The target was the basic phospholipase A2 Ph-TX1: DLWEFGKMILKETGKNPFPYYGAYGCYCGWGGRGKPKDKTDDRCCFVHDCCRYKKLTGCPKTNDRYSYSWKDLTIVCGEDDPCKELCECDKAAAVCFRENLGTYNKKYRYHLRSLCKKADKPC

The starting binder was a nanobody of 117 residues: EVQLVESGGGLVQPGRSLTLSCAASGSISSDDVMGWYRQAPGKQRELVAAIRGTDPLYADSVKGRFTISRDNAKNSIYLQMNSLRPEDTALYYCARLYLSRGYQEYWGQGTQVTVSS

Predicted complex (target, then binder):
């Protein structure tokens, strides 16, 4: 869930996930719309939004917590966890955030939703 | 319902200073992000400065020249703009971003800043 995801982001990037990714661009932090602003917004947040939308229904909506561990600096999602696919979405996003820190731009950190065009980008 | 009212805009010469004010009609929380955005003619609206609690954030183009501050007793934020340049000419908007209870955003009507010889 959001707490596991936040901890993944913190460990991968060293950044507090709330201010850094809680309202970034057009897709990070909440349901999005419009054209992604950069690689972090497009490759990480938009893809993450699509990934979680397609997750298996075996994961309870009221308790979408999952187990995971660290193995040699790598996130390993619990193999028998019913929310494993959700964990994999969160893992991919956290790694993506770290990989794209080089182009992260503070001008998008509080990019309000109304600054994004109303047209949706299809998954 | 939150309403935001900007003031302090005007016409000034390059190198001079202005202070913009934004008063909120309802109380603001330390977790709310409040900020200033600007839109020059033909350009997209862009972040100038924002503050969450006591943690400010500045666009690179204004860092060192502009200072955002917050007065919780008056439910207001301010933008001190020093060393103004012609490229700072824009309609300046106050905005409030509310994340702690779901996503909500509020905008003021804008105040014009014109920097010209």
């Amino acid at each position: 869930d959001l707490w596991e995801f936040g901890k993944m982001i913190l460990k991968e990037t060293g950044k507090n996930p709330f201010p850094y990714y809680g309202a970034y661009g057009c897709y990070c932090g909440w349901g999005g719309r419009g054209k992604p602003k950069d690689k972090t917004d497009d490759r990480c947040c938009f893809v993450h939004d699509c990934c979680r939308y397609k997750k298996l229904t075996g994961c309870p909506k009221t308790n979408d917590r999952y187990s995971y561990s660290w193995k040699d600096l790598t996130i390993v999602c619990g193999e028998d966890d019913p929310c494993k696919e959700l964990c994999e979405c969160d893992k991919a996003a956290a790694v993506c955030f770290r990989e794209n820190l080089g182009t992260y731009n503070k001008k998008y950190r509080y990019h309000l939703r109304s600054l994004c065009k109303k047209a949706d980008k299809p998954c | 319902e939150v309403q935001l009212v900007e003031s302090g805009g005007g016409l000034v010469q390059p190198g001079r200073s202005l202070t913009l004010s934004c008063a909120a009609s309802g109380s603001i929380s330390s977790d709310d992000v409040m900020g200033w955005y600007r839109q020059a003619p033909g350009k997209q609206r862009e972040l100038v400065a924002a503050i969450r609690g006591t943690d400010p954030l500045y666009a690179d183009s204004v860092k060192g020249r502009f200072t955002i501050s917050r007065d919780n007793a008056k439910n207001s934020i301010y933008l001190q703009m020093n060393s103004l340049r012609p490229e700072d000419t824009a309609l300046y908007y106050c905005a409030r971003l509310y994340l702690s209870r779901g996503y909500q955003e509020y905008w003021g009507q804008g105040t014009q800043v014109t920097v010209s010889s």

The site combined two parts of the target: a largely hydrophobic patch around F18 and W30, and the stretch from K106 to L115, where basic residues mix with Y110, L112 and L115. The nanobody met them with its CDR loops and with framework residues such as Y37 and W107. Residues are numbered sequentially along each chain, not by an antibody scheme.

All structures and effects on binding were computed predictions, not measurements. Each step made one swap in the parent sequence, meaning the best design so far, and was judged against it.

In the model, the first swap, L97I, rendered the binder far less sticky toward the target. L97, in CDR3, had rested against the target's L112, and with isoleucine no reliable binding pose emerged. The two side chains are equal in size, so branching closer to the backbone probably spoiled the fit. Leucine stayed.

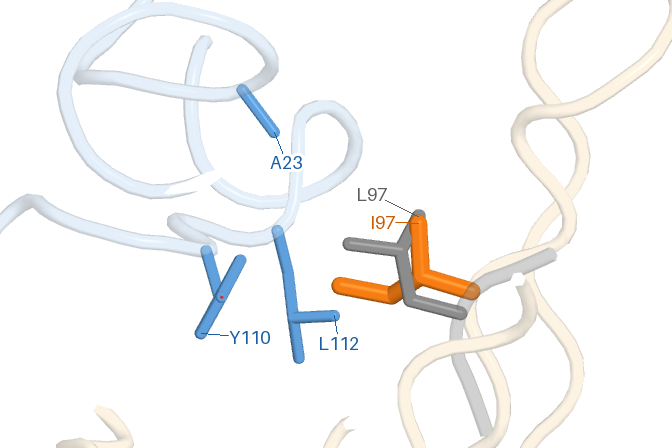
L97I near the target's A23, Y110 and L112, with the old side chain in gray, the new one in orange and target residues in blue. These views use one predicted model apiece and draw its polar contacts as dashes; the discussion ignores those that don't recur across predictions.

Scoring Y103F suggested much poorer binding. This CDR3 tyrosine had lain against the target's W30 and R113 and hydrogen-bonded to the R113 backbone. Phenylalanine keeps the ring but lacks the hydroxyl, and the variant could not be placed with confidence, hinting that this bond anchored the loop.

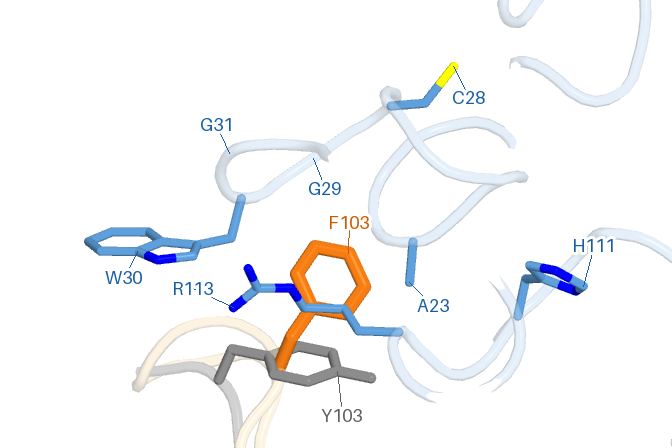
Y103F among target residues including A23, W30 and R113.

The R52M form of the binder was predicted to grip the target more tightly. In CDR2, arginine had touched the target's F18, whereas methionine reached both F18 and P19. A flexible, uncharged side chain plausibly suited this nonpolar patch better, especially on an already basic protein. R52M entered the parent sequence.

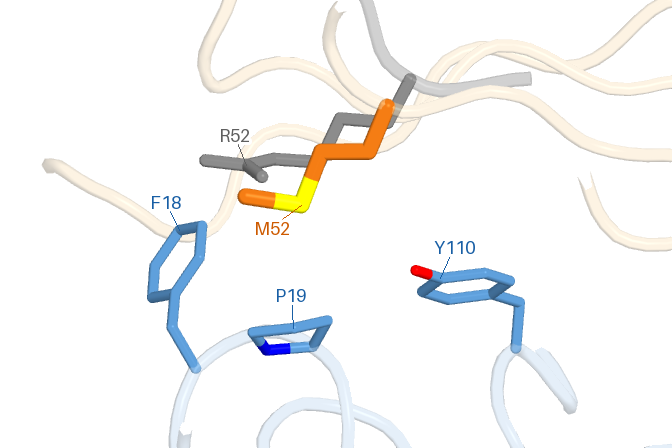
R52M beside the target's F18, P19 and Y110.

E105R was expected to weaken the complex severely. The CDR3 glutamate had nestled against the target's L112 and S114, hydrogen-bonding to the S114 side chain and the backbone of R113 and S114. Arginine yielded no dependable pose, probably because it cannot accept those bonds and brings positive charge to a basic region.

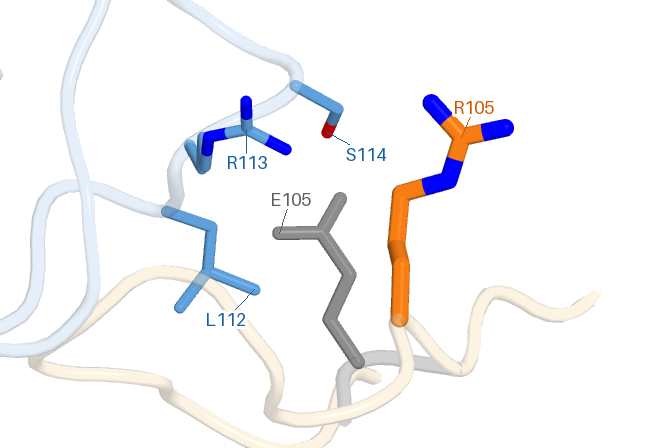
E105R laid onto the earlier design's pose, with the target's L112, R113 and S114.

Against the target, the G102I variant was computed to perform about on par with the parent sequence. G102, in CDR3, had only grazed the target's W30, and isoleucine found no lasting contact. The added bulk apparently had nothing to hold, and glycine was kept.

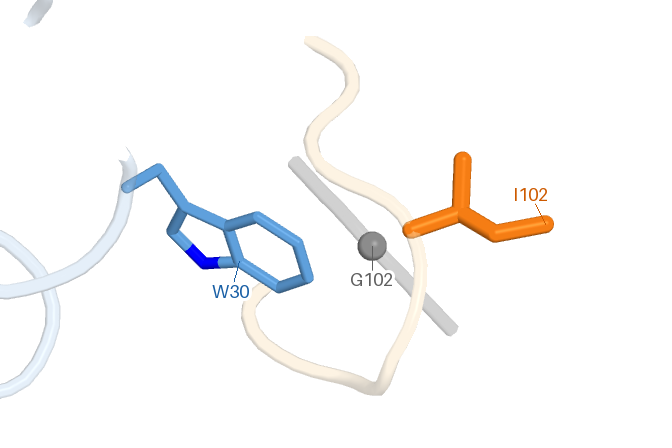
G102I with the target's W30.

As modelled, L99Y made the binder stickier. Leucine at this CDR3 position had contacted the target's F18 and A23. Tyrosine kept both, added G22 and hydrogen-bonded to the F18 backbone, while its own backbone bonded to W30. Elsewhere, the binder's M52 and L97 gained contact with the target's Y110, and its S100 with F18. A ring tipped with a hydroxyl seems to have filled this spot and settled its neighbours. The parent sequence now carried R52M/L99Y.

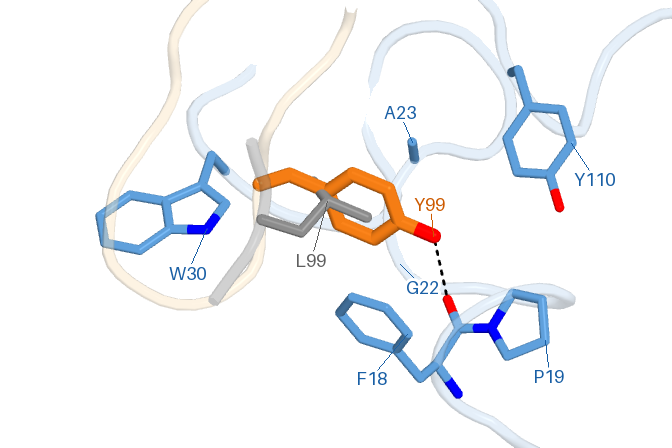
L99Y among the target's F18, P19, G22, A23, W30 and Y110.

Scoring S100G pointed to poorer binding. The CDR3 serine had leaned on the target's F18, and glycine held no stable contact. Although the binder's Y99 gained a hydrogen bond to the target's G22 backbone, its M52 and L97 parted from Y110, and its framework L47 lost a contact with the target's K107. Glycine's flexibility may have let the loop shift, and the swap was dropped.

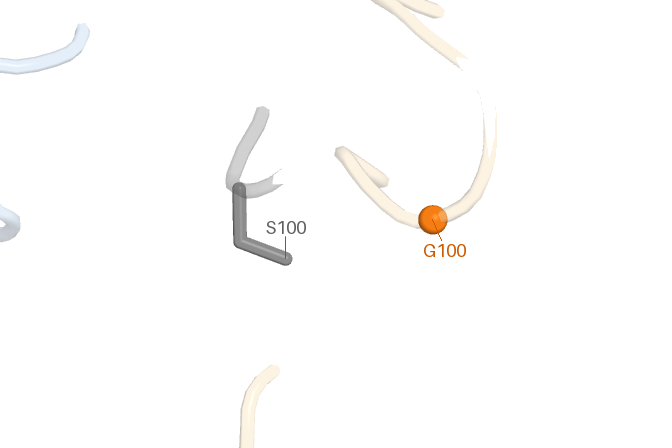
S100G, with the old binder laid onto the new pose and no target residue near enough to draw.

The E105L form was predicted to hold the target far less tightly. Leucine offers nonpolar surface but none of glutamate's hydrogen bonds to the target's R113 and S114, and no convincing pose was found. Since a neutral replacement failed as arginine had, the loss of those bonds was the likeliest common cause.

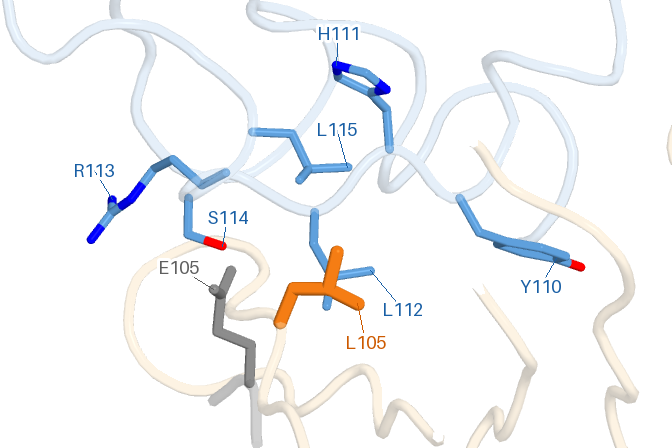
E105L laid onto the earlier design's pose, alongside target residues Y110 to L115.

R101P was expected to weaken the complex greatly. This CDR3 arginine had merely brushed the target's W30, and proline made no steady contact. The damage appeared elsewhere: the binder's Y99 lost its bond to the target's F18 backbone, and its M52 and L97 left Y110. Proline restricts the backbone, so it may have distorted the loop even from a position with little contact of its own.

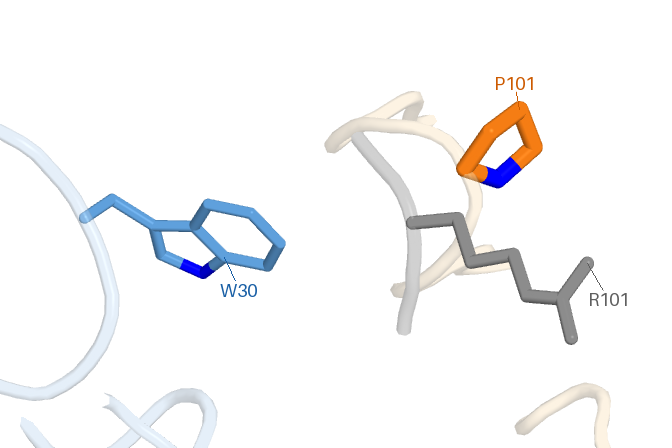
R101P near the target's W30.

The G102V variant performed roughly as well as the parent sequence in the calculation. Like glycine, valine only skimmed the target's W30, which suggested that this side chain lay mostly outside the interface. The swap was not adopted.

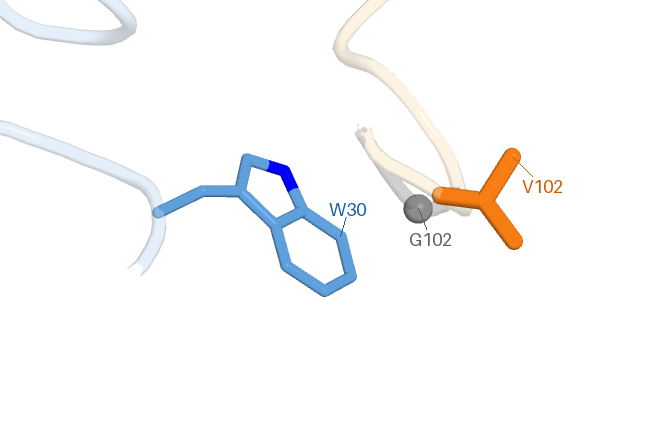
G102V beside the target's W30.

In the prediction, Y99D left the binder much less sticky. Tyrosine had covered the target's F18, G22 and A23, whereas aspartate gave no trustworthy pose. A short, charged side chain probably could not replace the ring on this nonpolar surface, however basic the target was overall.

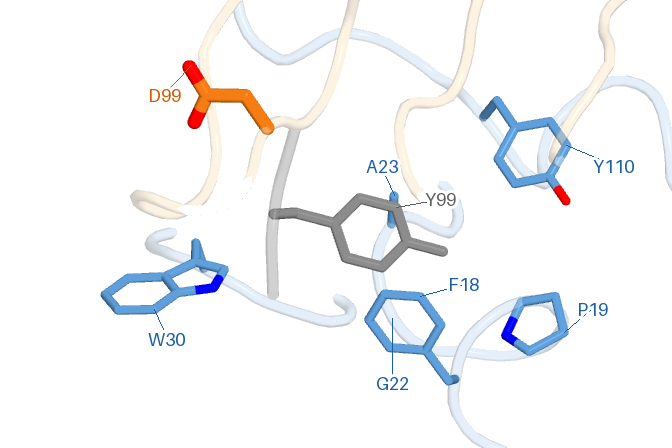
Y99D laid onto the earlier design's pose, with target residues including F18, G22, A23 and W30.

Scoring Y103F again, now on the R52M/L99Y parent sequence, suggested far poorer binding. Phenylalanine touched the target's A23 instead of W30 and R113, and the bond to the R113 backbone was gone. The binder's L47 also lost the target's K107, and its M52 and L97 lost Y110. This supported the idea that the hydroxyl held the ring in place.

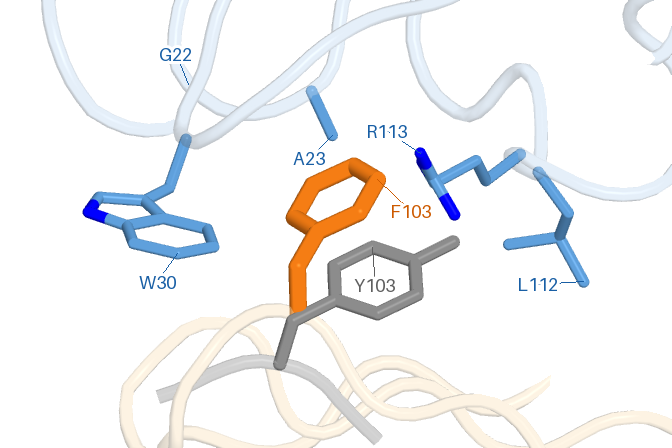
Y103F with the target's G22, A23, W30, L112 and R113.

The Y58S form was modelled as gripping the target about as tightly as before. The CDR2 tyrosine had scarcely reached the target's K106, while serine hydrogen-bonded to it through its own backbone. The ring seemed dispensable, yet the new bond brought no clear gain, so Y58 remained.

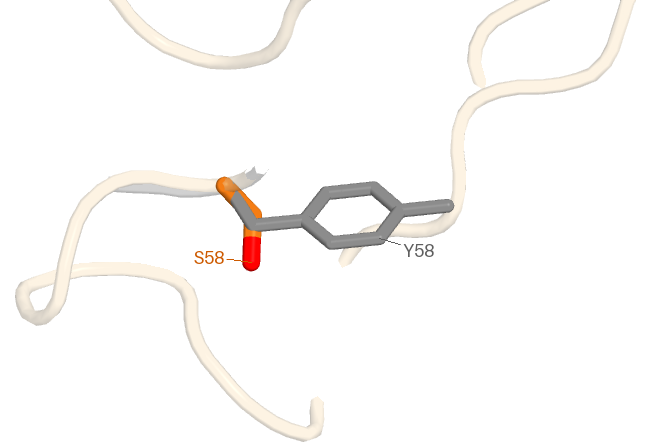
Y58S, with no target residue close enough to be drawn.

G102M was expected to leave the complex essentially unchanged. Methionine, despite its length, made only the same glancing contact with the target's W30 as glycine. This matched the isoleucine and valine results, and glycine again stayed.

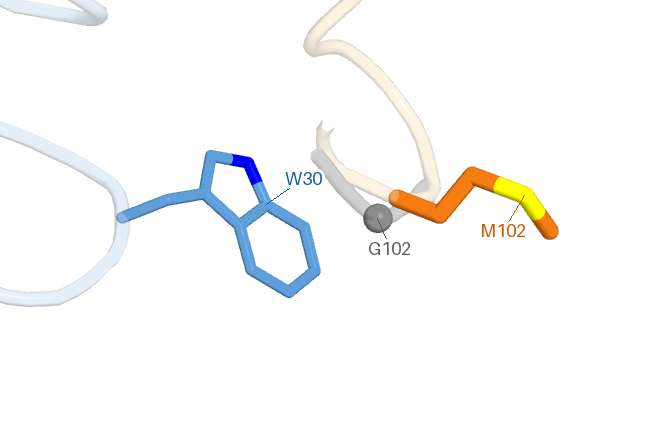
G102M near the target's W30.

Against the target, the V33L variant was predicted to perform worse than the parent sequence. At this CDR1 position, both valine and leucine sat against the target's Y110. However, the binder's L97 lost Y110, its L47 lost K107, and its Y99 no longer bonded to the F18 backbone. The larger side chain may have wedged the surfaces apart.

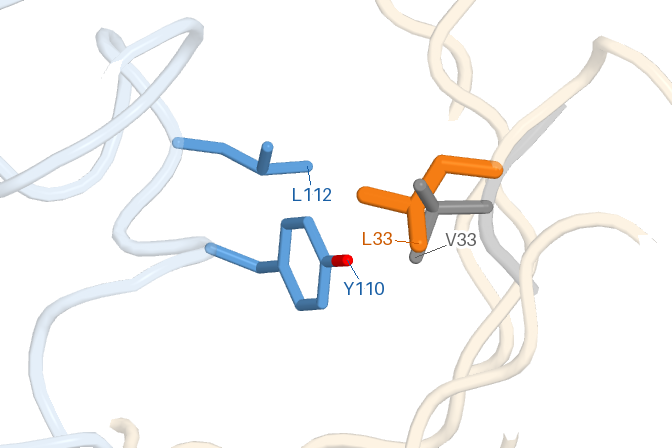
V33L beside the target's Y110 and L112.

In the model, Y99H rendered the binder far less sticky. Histidine touched the target's F18 and W30 but lacked tyrosine's hydrogen bonds and its contacts with G22 and A23. The binder's L47 also slipped from the target's K107, and its M52 and L97 from Y110. A smaller, more polar ring apparently could not span the patch.

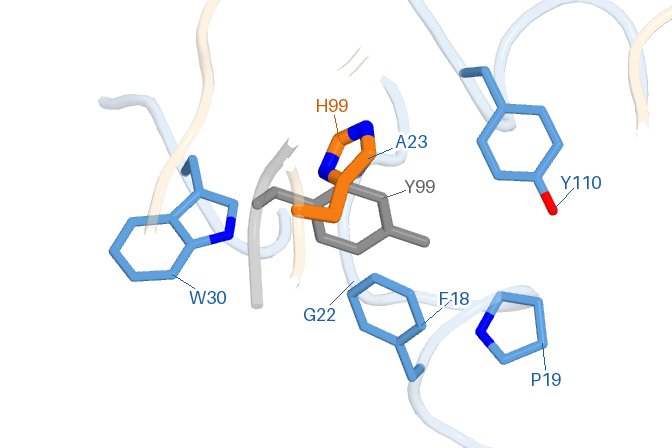
Y99H among target residues including F18, G22, A23 and W30.

Scoring L57G suggested much poorer binding. This CDR2 leucine had packed against the target's K106, R109 and Y110, while glycine hardly reached K106 and Y110. The interface rearranged: the binder's L47 met Y110, its M52 backbone bonded to Y110, its D55 met K106, and its K63 moved away from the like charge of K106. Meanwhile its R45 lost the target's L115, and its L97 lost Y110. The new contacts seemingly could not make up for the surface that leucine had buried.

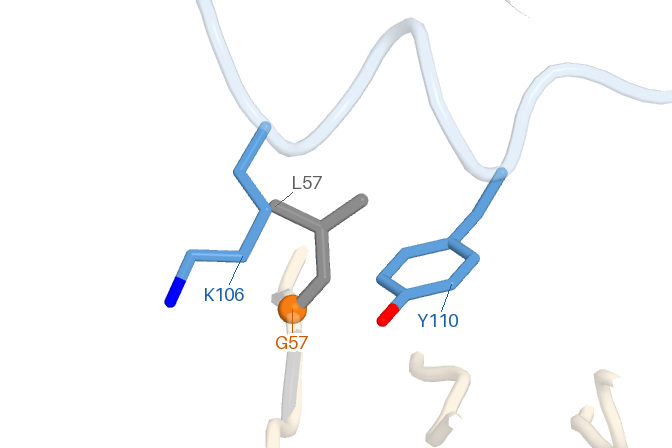
L57G with the target's K106 and Y110, the old binder laid onto the new pose.

The best design overall was R52M/L99Y, predicted to bind far better than the starting nanobody and with a confidently modelled interface.

Its sequence was: EVQLVESGGGLVQPGRSLTLSCAASGSISSDDVMGWYRQAPGKQRELVAAIMGTDPLYADSVKGRFTISRDNAKNSIYLQMNSLRPEDTALYYCARLYYSRGYQEYWGQGTQVTVSS

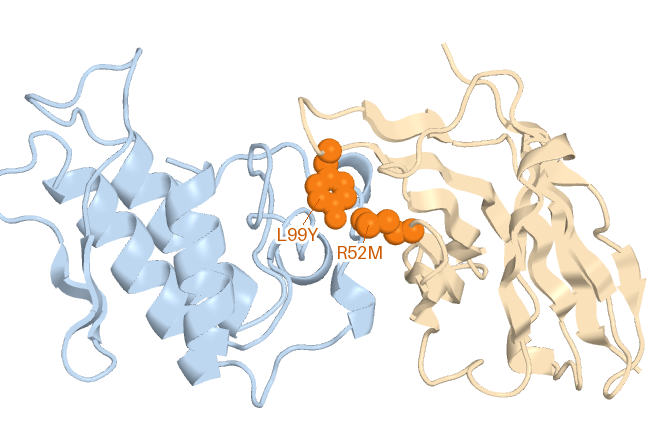
The whole final complex, with the target in pale blue, the binder in pale orange and the R52M/L99Y side chains as orange spheres.

Taken together, the predictions favored a binder that covered the target's nonpolar patches and hydrogen-bonded to its backbone. Around the target's F18, they preferred uncharged methionine to arginine at binder position 52, and tyrosine to leucine, histidine or aspartate at 99. At the target's R113 and S114, they favored the hydroxyl-bearing ring of the binder's Y103 and the carboxylate of its E105. Around the target's Y110 and L112, they called for closely fitted aliphatic side chains, namely the binder's V33, L57 and L97. Framework residues Y37 and W107 also supplied packing and hydrogen bonds, but were never varied.

Binder positions 58 and 102 tolerated the swaps tried without predicted benefit. The changes to avoid were altering the size or branching of the fitted aliphatic residues, removing the hydrogen-bonding groups at 99, 103 or 105, and disturbing CDR3 with glycine at 100 or proline at 101.